Mutations in a minibinder designed against a discoidin domain-containing protein

Target, a discoidin domain-containing protein from Pseudomonadota (possibly a single domain of it): MIIDGDLMFSDKQDVSATGYSSNTVEIHPNLSPAGLDMAVQIVVRSASSEAATLTVELETSSDNTAWAKVAGVAKPSGEAVFSLSLNNVAGLRKYLRLRYVVSGAFNIMSMLVAGSGFSSAARVGNLPARGQE

Starting binder, 78 residues: MKKYKIYASAKNFNKDFAKELSEKLEKEEYSEEELKELVVSLFKKYGLGTNVIIEPIRDSIYRFREKKGKPIFIERIN

Predicted complex (target, then binder):
């Protein structure tokens, strides 16, 4: 599996107030990779304090205008790397974005990832491809 | 000298692995290929797996994991 910039919700984004990922991610139905588990991978590159809190909410939209929340995960204490599984998330549409609900400030890298091999969860559809290598 | 930053869960990841990796990256210079070899060898040394999947993210960030293991991220910062 290859991770590229088109699958990144945030590329080293400073988040000091509750708000949205700087990018949206499109999921395109052109491929049916079998056996891939899909997740939002979050990397907290820095946090303002140990007491700072972060909850990551996944939102989806069919038109990039009207958004609905479909999942969320709270950052576990002491973890810089965590994820939100999409395996059981219903109602995913063409566009995805993240909402960061924060107390404190964070620098975040986040991306849509898939496992290795061609097997996908039906509710995520095909992962947009830029040349898997 | 190339500089790297490591991102991993300190509570749920092997602390000796993380410590040795961090110390080596602070004391020695590694090309990106040498970095990959180092991480793979440390996965084996600490019993974290022998089939490490390496996934490039952008030009300067790599994700390292076993198939069902928690990932570690390493960023080149210079």
């Amino acid at each position: 599996m290859i991770i590229d910039g088109d699958l990144m919700f945030s590329d080293k984004q400073d988040v000091s107030a509750t708000g949205y990922s700087s990018n949206t991610v499109e999921i395109h139905p052109n491929l049916s990779p079998a056996g891939l588990d899909m997740a939002v991978q979050i990397v907290v590159r820095s946090a303002s304090s140990e007491a700072a809190t972060l909850t990551v909410e996944l939102e989806t939209s069919s038109d990039n205008t009207a958004w609905a929340k479909v999942a969320g995960v709270a950052k576990p204490s002491g973890e810089a790397v965590f994820s939100l599984s999409l395996n059981n998330v219903a109602g995913l549409r063409k566009y995805l974005r993240l909402r960061y609900v924060v107390s404190g400030a964070f620098n975040i890298m986040s991306m849509l990832v898939a496992g290795s091999g061609f097997s996908s969860a039906a509710r995520v559809g095909n992962l947009p491809a830029r040349g898997q290598e | 000298m190339k500089k790297y930053k490591i991102y991993a869960s300190a509570k749920n990841f092997n602390k000796d692995f993380a410590k040795e990796l961090s110390e080596k990256l602070e004391k020695e210079e590694y090309s990106e290929e040498e970095l990959k070899e180092l991480v793979v060898s440390l996965f084996k040394k600490y019993g974290l797996g022998t089939n490490v999947i390496i996934e490039p993210i952008r030009d300067s960030i790599y994700r390292f994991r076993e198939k069902k293991g928690k990932p570690i991220f390493i960023e080149r910062i210079n």

The site lay on target strands and adjoining loops, with hydrophobic M8, V43, V81, M109 and M111 alongside polar D11, K12, Q41, R45 and E79. All structures and changes in binding were computed, not measured. Mutations always refer to the binder, and the starting design served as the first lead.

1. The first candidate was S9K+I53T+E75W. Binder S9 had hydrogen-bonded to target E79, I53 had grazed S116, and E75 had formed salt bridges with K12 and R45. It scored far below the starting design and could not be placed reliably. Tryptophan cannot pair with positive charges as glutamate does, a plausible but unisolated cause.

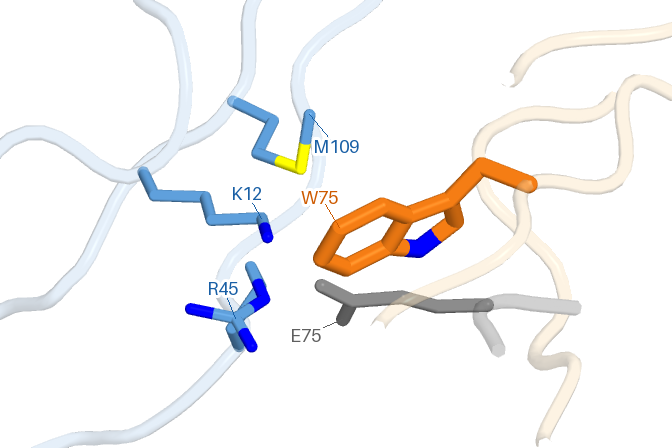
E75W near target K12, R45 and M109, with the old side chain gray, the new one orange and target residues blue. Dashes in these pictures mark polar contacts in a single prediction; only those that persist from model to model count as bonds in the text.

2. A8F+A10Q changed loop alanines that had lightly touched the target, A8 at A80 and V81 and A10 at G78. The modelled interface improved, and this became the current lead. The binder shifted, and the Q10 backbone hydrogen-bonded to target E79, perhaps securing the loop. F8 remained a marginal contact.

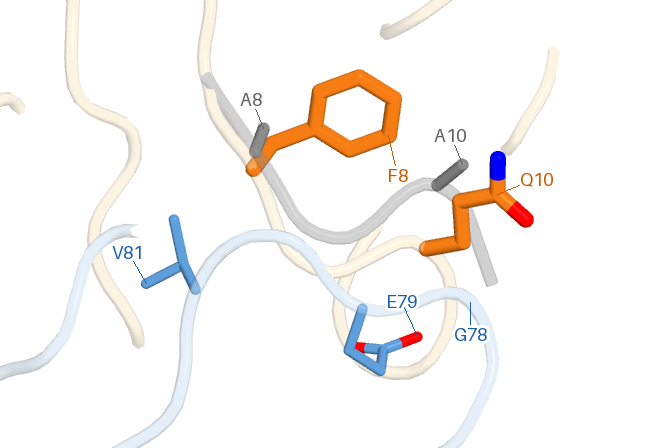
A10Q and A8F beside target G78, E79 and V81.

3. In S9A+P56M, the serine had hydrogen-bonded to target E79, while the proline had no stable partner. The candidate scored below the current lead, with an uncertain binding position. Losing the serine hydroxyl or the proline's rigidity could have been responsible.

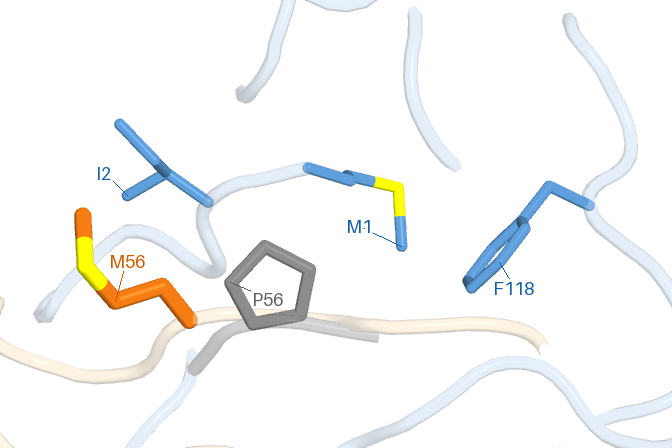
P56M near target M1, I2 and F118.

4. F73Y+E75W altered the fourth strand, where F73 had rested on target Q41, V43, V81 and M109 and E75 had paired with K12 and R45. The modelled interface deteriorated sharply, and no dependable pose emerged. Besides removing the charge, the pair may have forced a hydroxyl into a largely nonpolar patch.

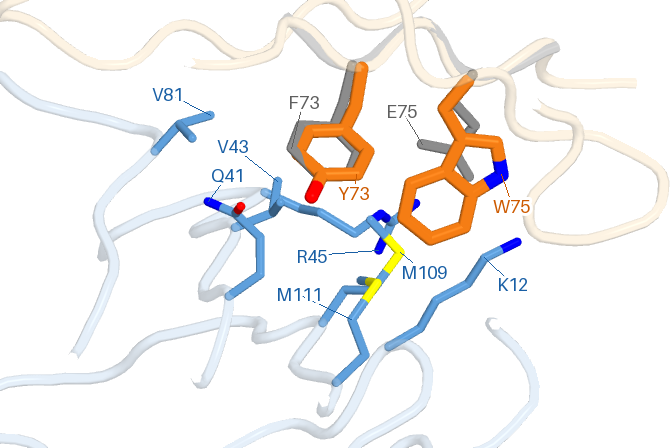
F73Y and E75W, overlaid on the earlier pose, with target K12, Q41, V43, R45 and V81.

5. Before I57V+P71Y, I57 had packed against target M111 and F118, and P71 had brushed Q41. This candidate scored below the current lead. In a shifted pose, V57 lay on target M8 and M109, Y71 packed on Q41, and binder R63 hydrogen-bonded to Q41. These gains may not have offset a smaller side chain at 57 and a looser loop.

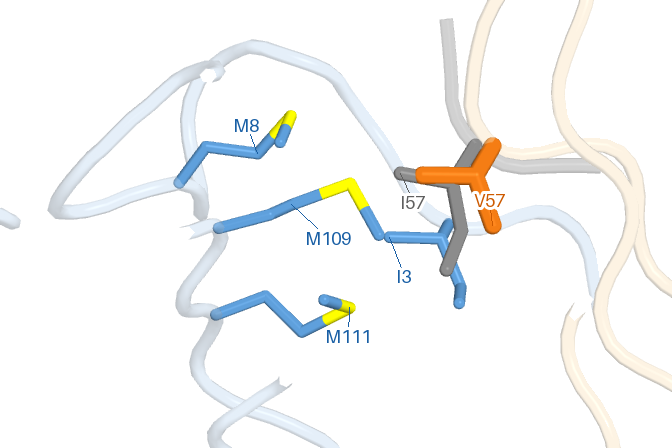
I57V with target I3, M8, M109 and M111, the old binder overlaid on the new pose.

6. R58F+E75S removed two charges. R58 had lain against target M8 and paired with D11, and E75 had paired with K12 and R45. The score fell far below that of the current lead, and the binder's placement was unresolved. Neutral side chains were probably poor partners for this charged patch.

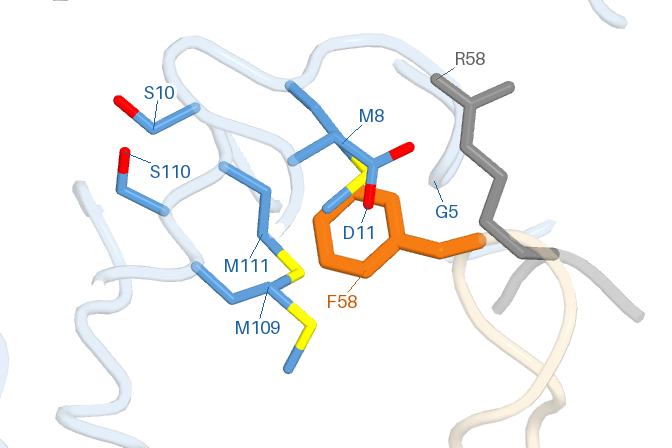
R58F, overlaid on the earlier pose, near target M8, D11, M109 and M111.

7. F8L+E55I+R58F replaced a light contact with target A80 and V81, packing on F118, and the contacts with M8 and D11, respectively. Again the modelled interface deteriorated severely, leaving no trustworthy pose. R58F was shared with candidate 6, which cast suspicion on it without isolating its effect.

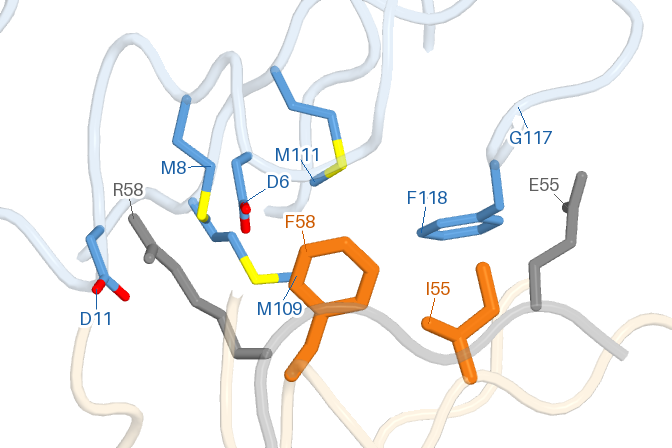
E55I and R58F, overlaid on the earlier pose, near target M8, D11 and F118.

8. N12F+I61F introduced phenylalanines at N12, which had no lasting target contact, and I61, which had packed on target M109. It scored above the current lead and replaced it. The pose shifted, F61 covered both V43 and M109, and binder R63 hydrogen-bonded to Q41, while F12 found no steady partner. The larger ring at 61 probably filled the hydrophobic surface better.

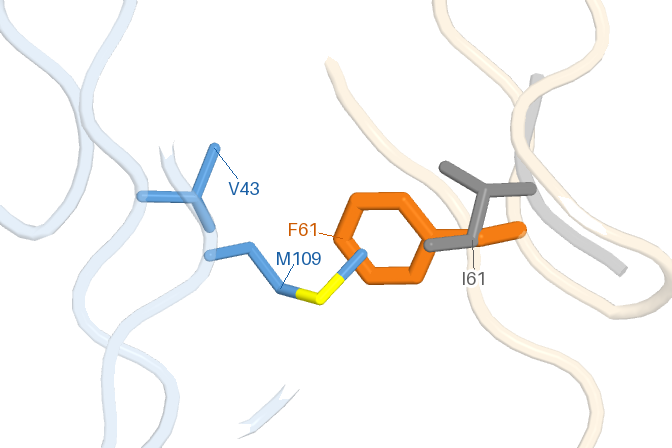
I61F against target V43 and M109.

9. With E55L+F73Q, the residues replaced had packed on target M1 (E55) and on Q41, V43 and V81 (F73). The result was a score far below the current lead and no credible pose. Glutamine would probably cover the valines poorly compared with an aromatic ring.

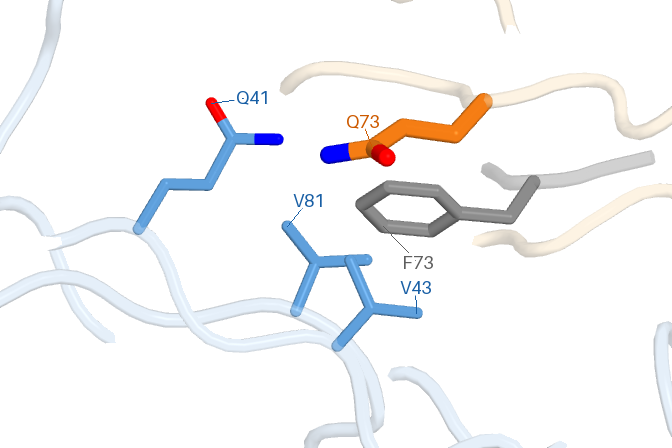
F73Q beside target Q41, V43 and V81.

10. R58D+K70N reversed the charge of R58, which had contacted target M8 and D11, and replaced a lysine with no regular partner. The modelled interface improved, making this the current lead. D58 formed a salt bridge with target K12, which apparently outweighed its closeness to the like-charged D11. N70 stayed unengaged, and binder R63 gained packing on target I3.

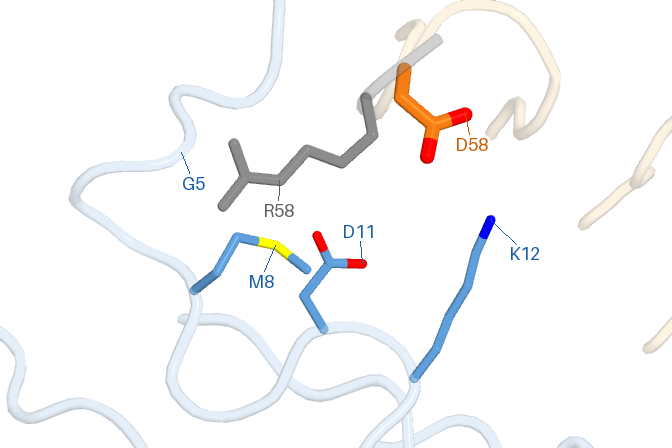
R58D among target G5, M8, D11 and K12.

11. In K11Q+E55Y, K11 had only skimmed target E79, whereas E55 had packed on M1 and I3. The candidate scored below the current lead. Q11 still skimmed E79, but the binder moved, placing Y55 on target I2 and R65 on S116. Binder R63 lost its hold on Q41 and V113, a possible cost of that movement.

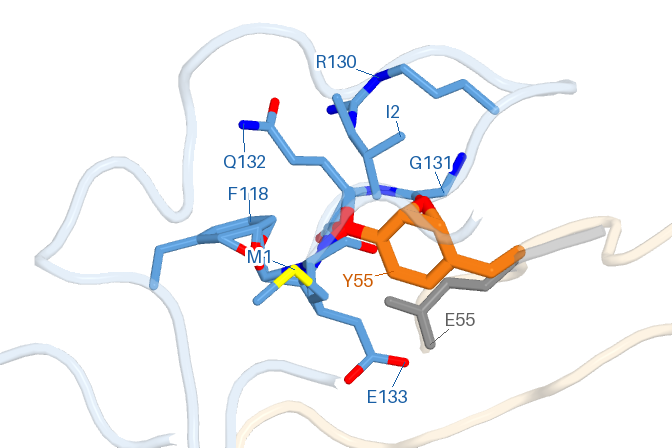
E55Y near target M1, I2 and F118, the old binder overlaid on the new pose.

12. I54V+R65M changed peripheral residues, with I54 just reaching target M1 and R65 brushing M1, A114, G115 and S116. The score was essentially unchanged, and the current lead was kept. V54 lost steady contact and M65 grazed Q41. Binder I57 and F73 stopped packing on target I3 and Q41, respectively, at little apparent cost.

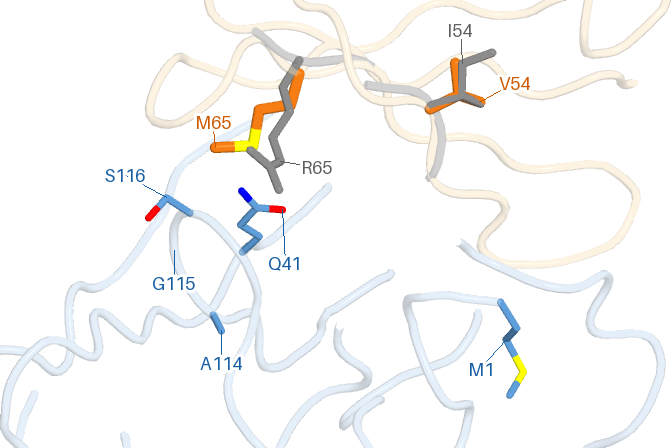
R65M and I54V near target M1, Q41, A114, G115 and S116.

13. K11Q+A18V+Y46Q combined the lysine at the edge of target E79 with two helix residues lacking persistent target contacts. It scored above the current lead, and all three mutations were carried forward. Q11 touched E79 just as lightly, and V18 and Q46 remained unengaged, so the contacts did not explain the gain.

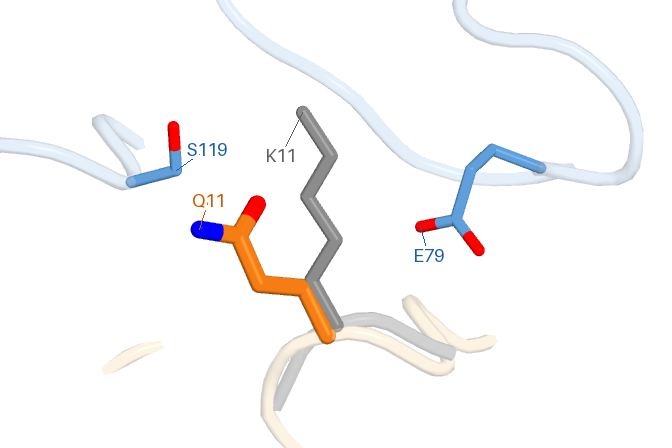
K11Q near target E79 and S119, the old binder overlaid on the new pose.

14. Ahead of R63Q+P71F, R63 had loosely touched target I3, V113 and S116, and P71 had brushed Q41. The modelled interface deteriorated markedly. Q63 packed on I3 and hydrogen-bonded to Q41, and F71 also lay on Q41. However, the pose shifted, and binder I57 lost its packing on target M109, as did F73 on Q41. The new contacts may have displaced more useful ones.

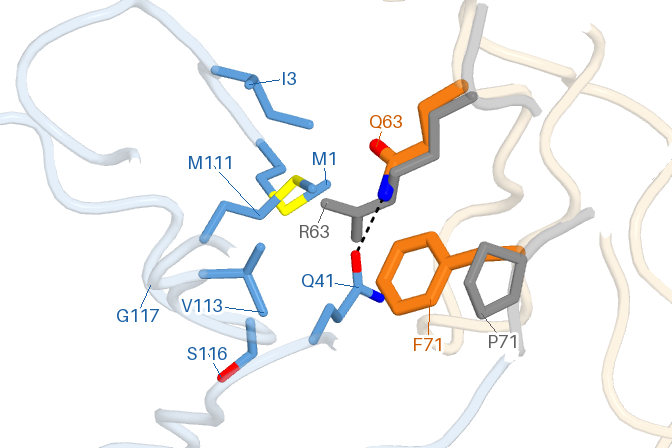
R63Q and P71F near target I3, Q41, V113 and S116.

15. F8Y+P71Q+E75Q altered light contacts with target A80 and V81 (F8) and Q41 (P71), plus the E75 salt bridge to R45. This candidate scored far below the current lead. In the shifted pose, Y8 stayed marginal and Q71 hydrogen-bonded to Q41, but Q75 hardly reached R45, and binder F61 no longer packed on it. Glutamine resembles glutamate in shape, suggesting that the charge mattered.

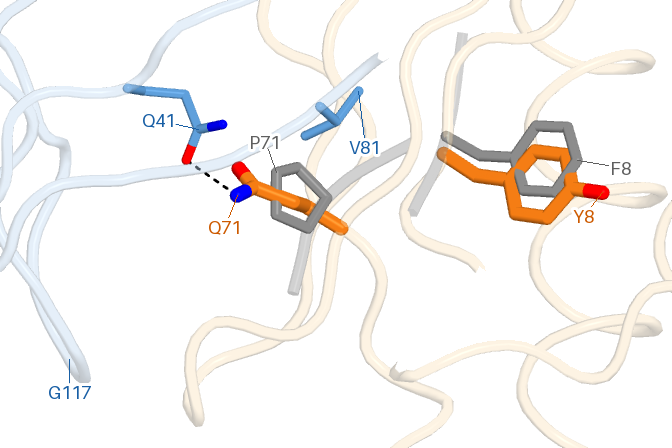
P71Q and F8Y beside target Q41 and V81.

16. E66M+P71I changed loop residues, of which E66 had no consistent partner and P71 had grazed target Q41. A large deterioration of the modelled interface followed. The binder moved, yet M66 remained unengaged and I71 still grazed Q41, so the contacts offered little explanation. Every candidate replacing P71 had scored lower, hinting that proline helped shape this loop.

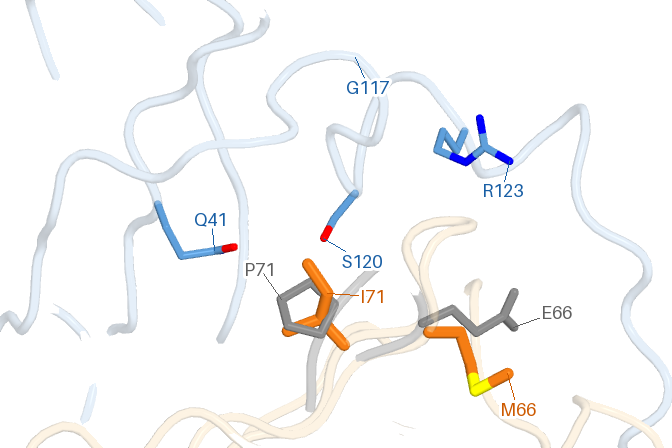
P71I and E66M near target Q41, G117, S120 and R123.

17. In F8A+P56R+N70G, F8 had lightly touched target A80 and V81, P56 had packed on I2, and N70 had no steady contact. The score dropped far below the current lead. With the pose shifted, A8 grazed target E79 and V81, G70 grazed F118, and R56 made backbone hydrogen bonds with M1 and I3, while binder I57 lost its packing on I3. Removing a proline and adding a glycine may have made the binder too flexible.

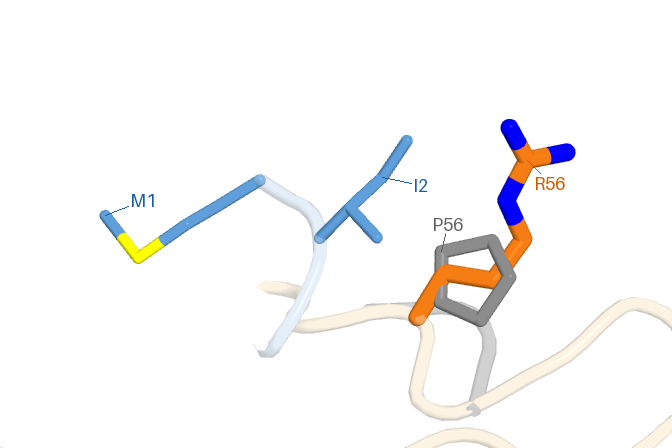
P56R beside target M1 and I2.

18. E55Y+R63M replaced E55, which had packed on target I3, and R63, which had loosely touched I3, V113 and S116. The modelled interface improved, and the candidate became the current lead. The binder shifted, with Y55 only brushing M1 and I3 but M63 packing on I3 and V113. Binder R65 hydrogen-bonded to the target A114 backbone, and K68 paired with D37 and lay on G115, although I57 lost its packing on M109. Methionine plausibly suited the nonpolar patch, but its contribution was not isolated.

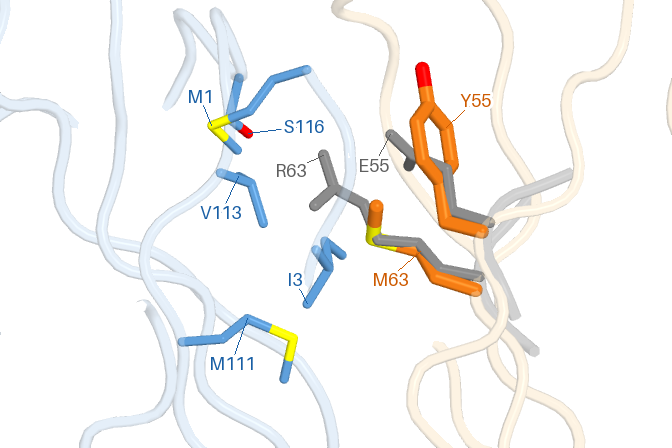
E55Y and R63M near target M1, I3, M111, V113 and S116.

Candidate 18 was the best overall and scored far above the starting design, with a confidently predicted interface. It carried A8F+A10Q+K11Q+N12F+A18V+Y46Q+E55Y+R58D+I61F+R63M+K70N.

Final binder: MKKYKIYFSQQFFNKDFVKELSEKLEKEEYSEEELKELVVSLFKKQGLGTNVIIYPIDDSFYMFREKKGNPIFIERIN

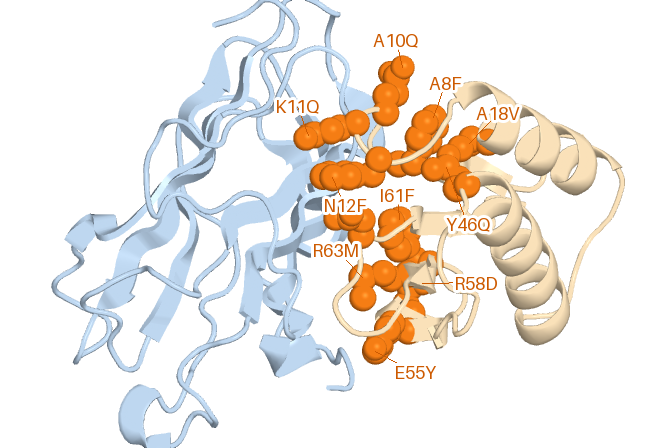
The final complex, with the target pale blue, the binder pale orange and side chains that differ from the start as orange spheres.

The predictions favored a hydrophobic center on the binder: I57 on target M8 and M111, F61 on R45 and M109, M63 on I3 and V113, and F73 on Q41, V43 and V81. Binder Y7 added an aromatic contact with target V43, R45 and A80, and F12 ultimately reached F118. Around this center, they favored acids at binder 58 and 75, facing target K12 and, for 75, R45. Hydrogen bonds ran from binder S9 and Q10 to the target G78–E79 loop, and from K5 and R65 to the backbones of R45 and A114, while K68 paired with D37.

The predictions disfavored candidates that neutralized binder E75, added polarity at 73, put phenylalanine at 58, or replaced S9, P56 or P71. Because mutations always came in combination, these preferences remained inferences, and context mattered: K11Q and E55Y scored lower together, yet each entered the final design with other partners.